# Fitting a minibinder to a Brevibacillus DsbA family oxidoreductase

A tryptophan in a Cys-Pro-Trp-Cys motif is the landmark of this site on the target, a DsbA family oxidoreductase from Brevibacillus. The binder is a 64-residue minibinder.

Target sequence: MVEKGEDFLVHIHIFQDIVCPWCRIGIASLQATLLEWQGEEINLHYHAYNLDPYLPIEGVSFQAYMGSLLGSKEQLSKTLEHVTTTGKEIGLRFCFDQIKIRSHPDLAQCLLKLTPLAQQTTMLETLHRAYFEQGLDIGNMEVLLQIANTFGLDTIEIEERLLSGELAVNLKSDYEIADHYEVKVVPFFVINQSLVVTGAQTSLTFLQALEKVASEE

Starting binder sequence: DNRKLYPFMFFLGAPLDPSVSMVEDPNGIIHIISIDEARGHTTTVEWDARKERAFKIEFKKNER

Backbone model:
Amino acid sequence: MVEKGEDFLVHIHIFQDIVCPWCRIGIASLQATLLEWQGEEINLHYHAYNLDPYLPIEGVSFQAYMGSLLGSKEQLSKTLEHVTTTGKEIGLRFCFDQIKIRSHPDLAQCLLKLTPLAQQTTMLETLHRAYFEQGLDIGNMEVLLQIANTFGLDTIEIEERLLSGELAVNLKSDYEIADHYEVKVVPFFVINQSLVVTGAQTSLTFLQALEKVASEE
Amino acid sequence: DNRKLYPFMFFLGAPLDPSVSMVEDPNGIIHIISIDEARGHTTTVEWDARKERAFKIEFKKNER
């Protein structure tokens, strides 16, 4: 008579930086797997991670800053081409020539947290398109409020909450959780607190990970 | 720490495979190798920690 419990849920914690192109690629690969997943219900939990905590709040010139870090404009161009080619293989478009500002990610992360849970994946995708395809500064309040408006969010309330700094505690909590899991690279995925997937893995990797977690029921 | 994480994350891809390795040579250059088995690519970086910049970056196809 007694079977295993009624419903098994899968919880996936995703540590990501919104301005990280490999986070976009890895999350899109996960979503491709979830579209075909016929097993347990999947609940996603997005956590903030900051690749560059010393970045000015207004952002910096994308070409100057990234070129300096990469050692040359040639190495930057080669790296961006590699990202662009990888994204294209899974249907993602990157228009790095449109990006003028390396955006500060905090306000966008906070907007994501203020977004109702059921809309958060779509919000993150919209933020990624705004930045990586349209070259919009997603550290800019007016850009973020326009995005919030397209989601039907109360932009007056959103602006007040973003300006209040109330979500700083939530960002700090995410950083502490990341330290607990020893997150050193993003994207970083924790599935049911037991299986870790690191980096921008393929949809096959996520399918295998989900099948492994499900088999351990 | 954070300085080593940022360039690696943005430009190499997050470790596309857990086989990332890092070795410092006698000249203070950190050699980073990240292997993406699924996509068949290996990324190598020579990182100058004092200047906080990549000295050299290569993307190669894995053996066939």

All structures and binding effects here come from computation, not measurement. Each design makes substitutions in the running best, initially the starting binder, and replaces it only if predicted to bind better.

## Helix 1 and strand 4

Q: Does Phe11 to His, in binder helix 1, improve binding to the target?

A: No, predicted binding is worse. Histidine is more polar than phenylalanine, but neither this design nor the starting binder can be placed reliably on the target, so contacts cannot explain the result.

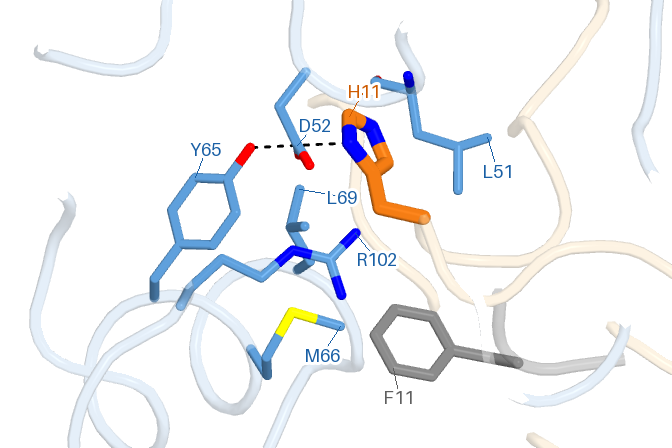
Phe11 to His near target Leu51, Met66 and Leu69, with the old binder laid onto the new pose, the old side chain gray, the new one orange and target residues blue. Here and below, any dashes link polar atoms that lie close in one sampled model; the text counts only contacts that most of the models share.

Q: Is the Tyr6 to Leu design a poorer binder than the running best?

A: No, it is predicted to be equivalent, so Tyr6 stays. The leucine, in helix 1, rests against target Tyr49 and Leu51, but the starting pose is too uncertain for comparison.

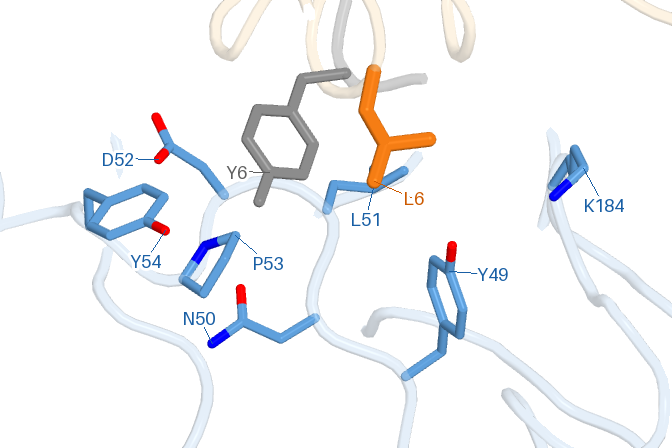
Tyr6 to Leu, with target Tyr49, Leu51 and Lys184.

Q: How do Phe11 to Leu in helix 1 and Ala54 to Arg in strand 4 together affect affinity?

A: Predicted affinity decreases. One substitution removes an aromatic ring and the other adds a long, charged side chain. There is no dependable pose before or after, and their effects cannot be separated.

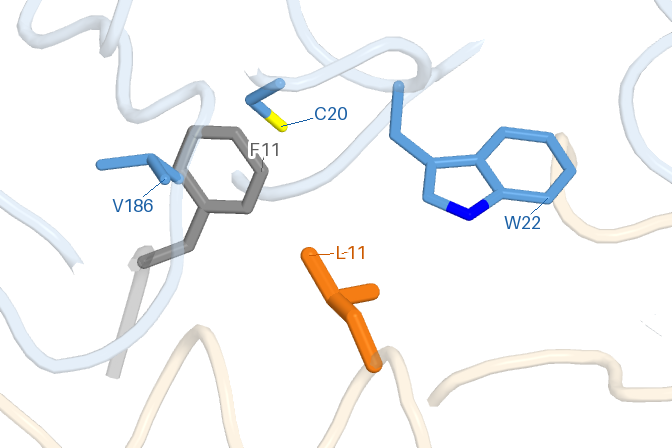
Phe11 to Leu near target Cys20, Trp22 and Val186, with the old binder laid onto the new pose.

Q: Could you tell me whether Phe55 to Leu, in strand 4, improves affinity?

A: Yes, computed affinity improves greatly, and Leu55 joins the running best. The binder now has a credible pose, yet Leu55 only grazes target Gln75, which hardly explains the gain. The smaller side chain may help the binder's own fold or the seating of this strand.

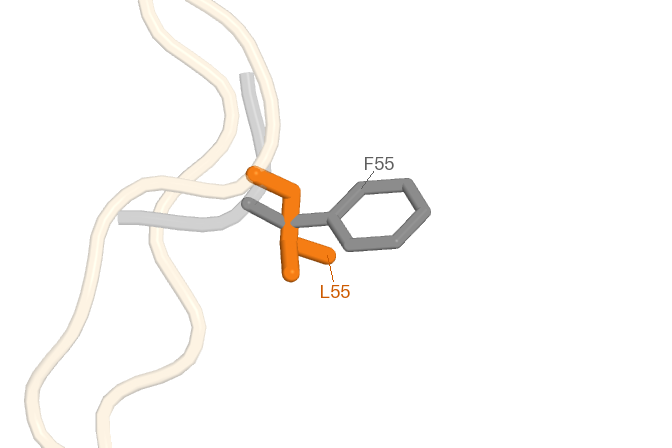
Phe55 to Leu, with no target residue close enough to be drawn.

Q: Does the Phe59 to Leu design bind more tightly than the running best?

A: No, modelled binding is far weaker. Phe59, on strand 4, lies against Lys78, Thr79 and His82 of a target helix, and with leucine the pose becomes uncertain. A broad, flat ring probably covers this surface better than a branched side chain.

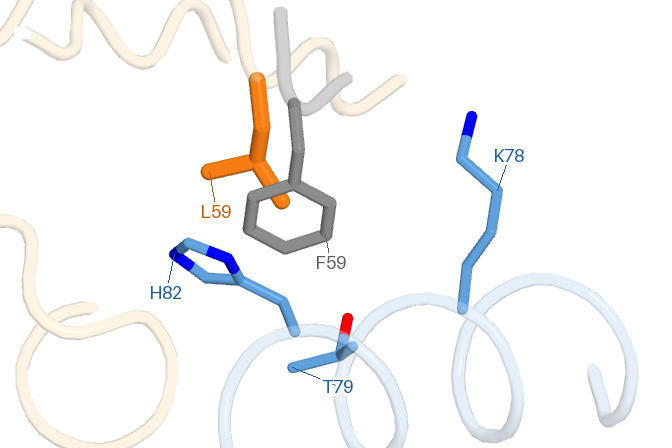
Phe59 to Leu, with target Lys78, Thr79 and His82.

Q: Does Phe10 to Ser, in helix 1, improve binding?

A: Yes, predicted binding improves greatly, and Ser10 is carried forward. Phe10 contacts target Val19, Cys20, Pro21, Leu51 and Met66. Serine keeps the Leu51 contact and hydrogen-bonds to the backbone of target Val186, suggesting that this spot suits a small polar group better than a bulky ring.

Its neighbours adjust too. Binder Tyr6 reaches target Val185, binder Phe8 reaches target Leu69, and binder Phe11 trades target Leu70, Thr79 and Leu80 for Leu51.

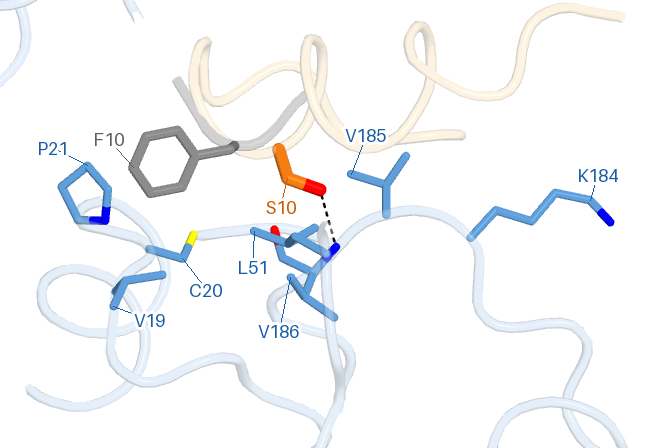
Phe10 to Ser, with target Cys20, Pro21, Leu51 and Val186.

Q: Is the Arg3 to Leu design a poorer binder than the running best?

A: Yes, it is predicted to be far poorer. Arg3, early in helix 1, leans on target Tyr54, whereas the leucine design has no reliable placement. Arginine's reach or charge may matter, though this contact alone does not explain so large a loss.

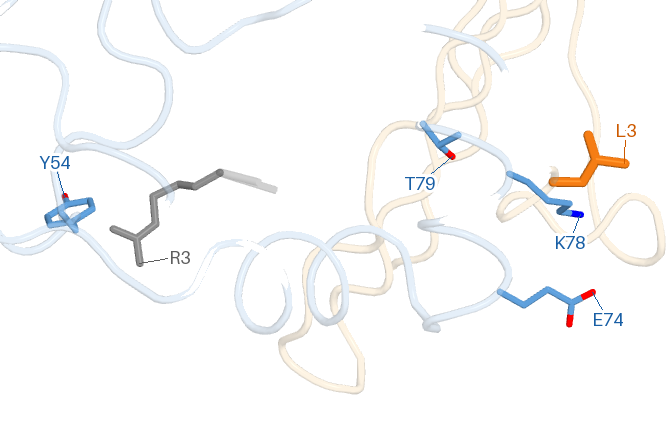
Arg3 to Leu, laid onto the earlier design's pose, with target Tyr54, Glu74, Lys78 and Thr79.

## Along strand 4

Q: What effect does Phe59 to Ser have on affinity?

A: Computed affinity decreases sharply. The ring's contacts with target Lys78, Thr79 and His82 vanish, and serine finds no lasting partner. The binder shifts, and its Leu12, Lys56 and Ile57 lose backbone hydrogen bonds to target Trp22, Gln75 and Lys78, respectively. Together with the leucine result, this suggests that the ring anchors the strand.

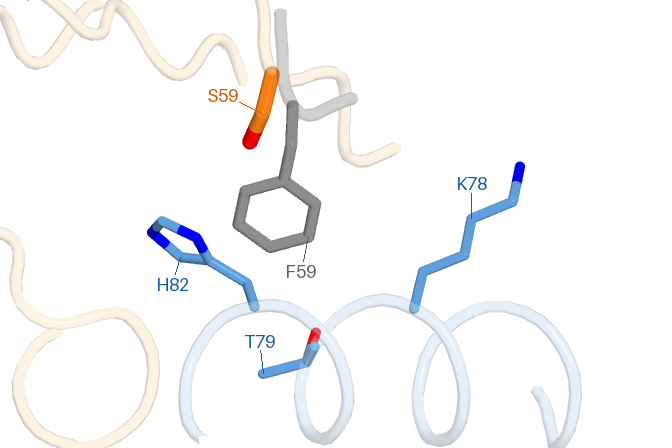
Phe59 to Ser, with target Lys78, Thr79 and His82.

Q: Could you say whether Ile57 to Asn improves affinity?

A: No, predicted affinity drops steeply. Ile57 nestles against target Leu70 and Gln75 while its backbone hydrogen-bonds to target Gln75 and Lys78. Asparagine, similar in size but polar, leaves the pose in doubt, so nonpolar packing probably helps hold that backbone in place.

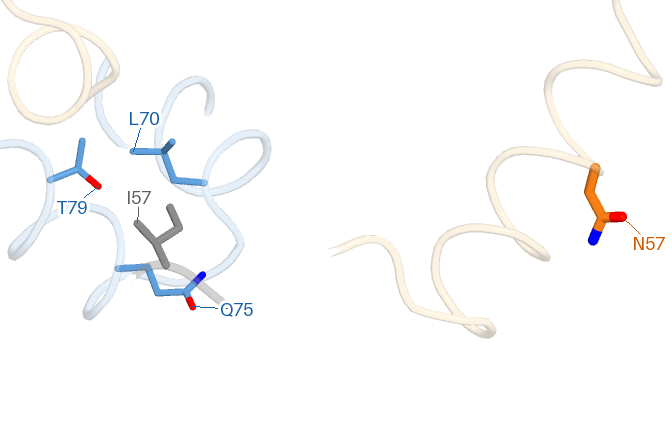
Ile57 to Asn, laid onto the earlier design's pose, with target Leu70, Gln75 and Thr79.

Q: Does the Arg53 to Pro design bind more tightly than the running best?

A: No, binding is expected to be far weaker. Arg53 hydrogen-bonds to the backbone of target Gly71, and with proline no trustworthy pose emerges. Proline cannot donate a hydrogen bond and restricts the backbone, so it may both remove that link and distort strand 4.

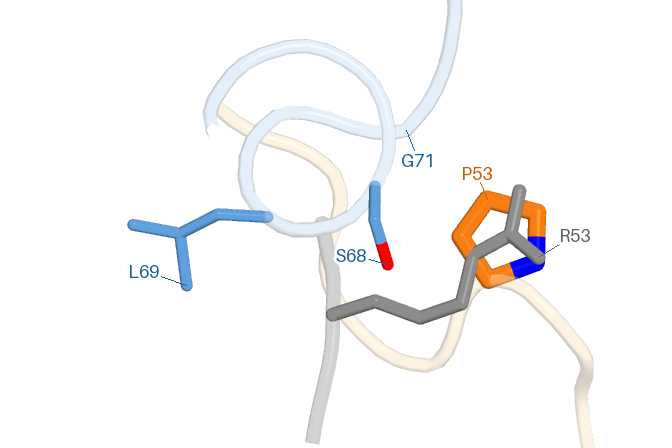
Arg53 to Pro, laid onto the earlier design's pose, with target Ser68, Leu69 and Gly71.

## Helix 1 and the sheet

Q: Do Pro7 to Leu in helix 1 and His41 to Tyr in strand 3 together improve binding?

A: Yes, modelled binding improves, and both enter the running best. Pro7 touches target Leu51, while leucine also reaches target Asp52 and Leu69. Tyr41 keeps the histidine's packing against target His82 and adds a hydrogen bond to it. Either substitution, or both, could account for the gain.

Meanwhile, binder Arg3 picks up target Pro53, and binder Phe11 exchanges target Leu51 and Leu69 for Leu70 and Leu76.

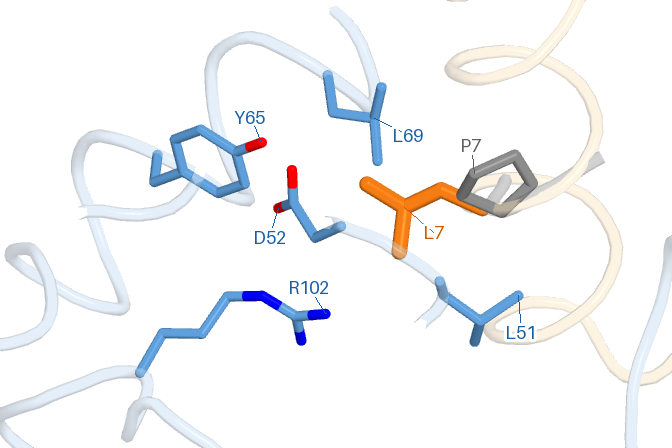
Pro7 to Leu, with target Leu51, Asp52 and Leu69.

Q: Is the design combining Phe8 to Tyr and Leu55 to Phe a poorer binder than the running best?

A: Yes, a far poorer one by prediction. Either ring at binder position 8 meets target Leu69 and Leu70, and position 55 keeps its backbone hydrogen bond to target Gln75, so local contacts offer no explanation. Elsewhere, binder Lys4, Phe11 and Asp17 lose their packing against target Leu69, Leu76 and Thr198, respectively. The earlier gain from Leu55 makes its reversal a suspect, but Tyr8 may contribute.

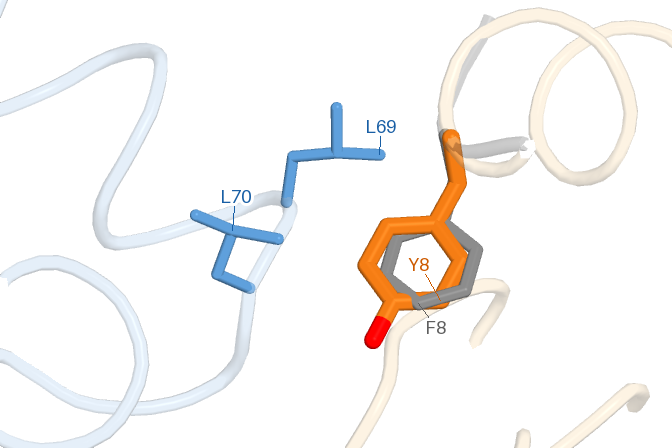
Phe8 to Tyr, with target Leu69 and Leu70.

## Along helix 1

Q: How does Tyr6 to Val affect affinity?

A: Predicted affinity decreases greatly. Tyr6 lies across target Lys184 and Val185, which valine scarcely reaches. Binder Ser10 loses its bond to target Val186, and binder Phe11 leaves target Leu76 and Leu80, although binder Lys56 gains a backbone hydrogen bond to target Gln75. Valine may be too short or too poor a helix former. The neutral leucine result comes from the starting binder, so it is not directly comparable.

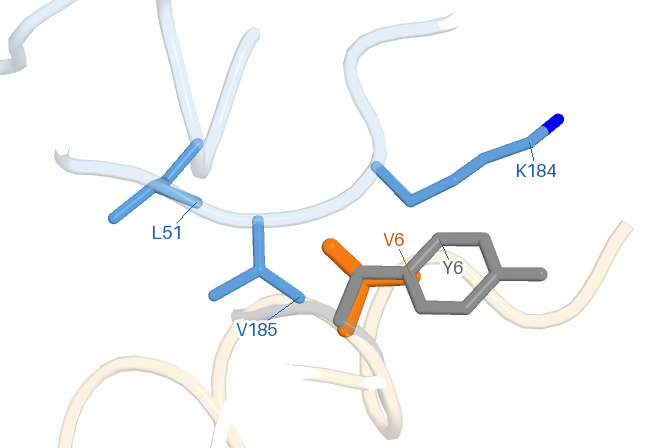
Tyr6 to Val, with target Leu51, Lys184 and Val185.

Q: May I ask whether Ser10 to Met improves affinity?

A: No, computed affinity drops a long way. Methionine touches target Leu51, Val185 and Val186 but lacks serine's hydrogen bond. Binder Leu12 and Pro15 gain target Thr79 and Val185, respectively, while binder Arg3 loses target Pro53 and binder Tyr6 loses target Lys184 and Val185. As with phenylalanine, nonpolar bulk here seems to seat the helix less well.

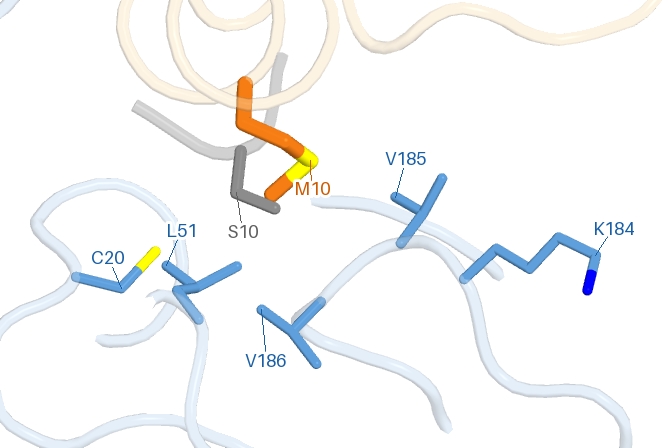
Ser10 to Met, with target Leu51, Val185 and Val186.

Q: Does the Lys4 to Leu design bind more tightly than the running best?

A: No, predicted binding is essentially unchanged, and Lys4 stays. Both side chains rest on target Leu69, so lysine's carbon chain probably already supplies what leucine offers.

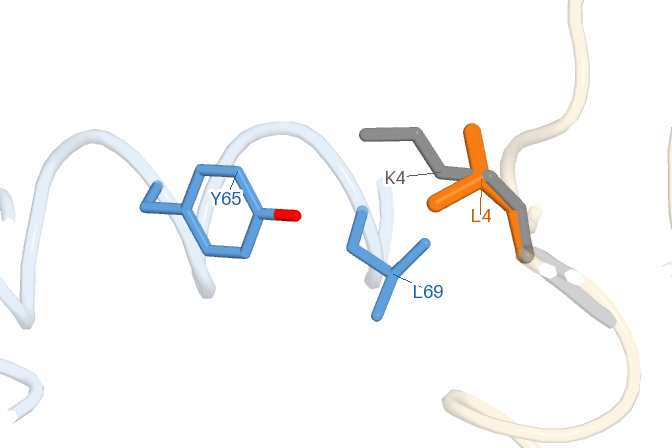
Lys4 to Leu, with target Tyr65 and Leu69.

Q: Does Leu12 to Ile improve binding?

A: No, the modelled effect is roughly neutral, and Leu12 stays. The leucine's backbone hydrogen-bonds to target Trp22, whereas isoleucine only brushes target Trp22 and Thr79. Binder Met9 gains contact with target Val185, which may compensate.

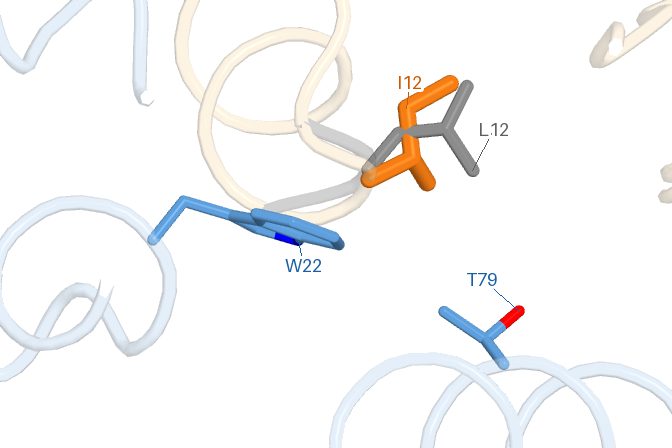
Leu12 to Ile, with target Trp22 and Thr79.

## The whole interface

The overall best design carries Pro7 to Leu, Phe10 to Ser, His41 to Tyr and Phe55 to Leu. It is predicted to bind far better than the starting binder, with a confidently modelled interface.

Final binder sequence: DNRKLYLFMSFLGAPLDPSVSMVEDPNGIIHIISIDEARGYTTTVEWDARKERALKIEFKKNER

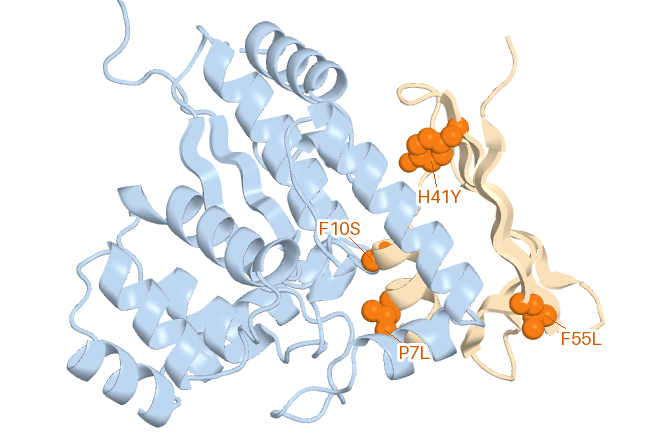
The final complex, with the target pale blue, the binder pale orange and side chains that differ from the start as orange spheres.

The predictions favor a helix with a nonpolar face. Binder Leu7 and Phe8 between them cover target Leu51, Leu69 and Leu70, while binder Phe11 sits among target Pro21, Met66, Leu70, Leu76, Thr79 and Leu80. The backbones of binder Phe11 and Leu12 hydrogen-bond to target Trp22. Beside the target loop from Lys184 to Val186, the favored binder residues are a far-reaching tyrosine at position 6 and a small, hydrogen-bonding serine at 10.

On the binder's sheet, the predictions favor nonpolar Ile57 and aromatic Phe59 along the target helix from Gln75 to His82, and leucine over phenylalanine at 55. Binder Tyr41 bonds to target His82, though its benefit is seen only together with Leu7.

Binder positions 4 and 12 tolerate the substitutions tried. The predictions argue against nonpolar bulk at 10, valine at 6, histidine at 11, asparagine at 57, losing the ring at 59, and replacing Arg3 with leucine or Arg53 with proline.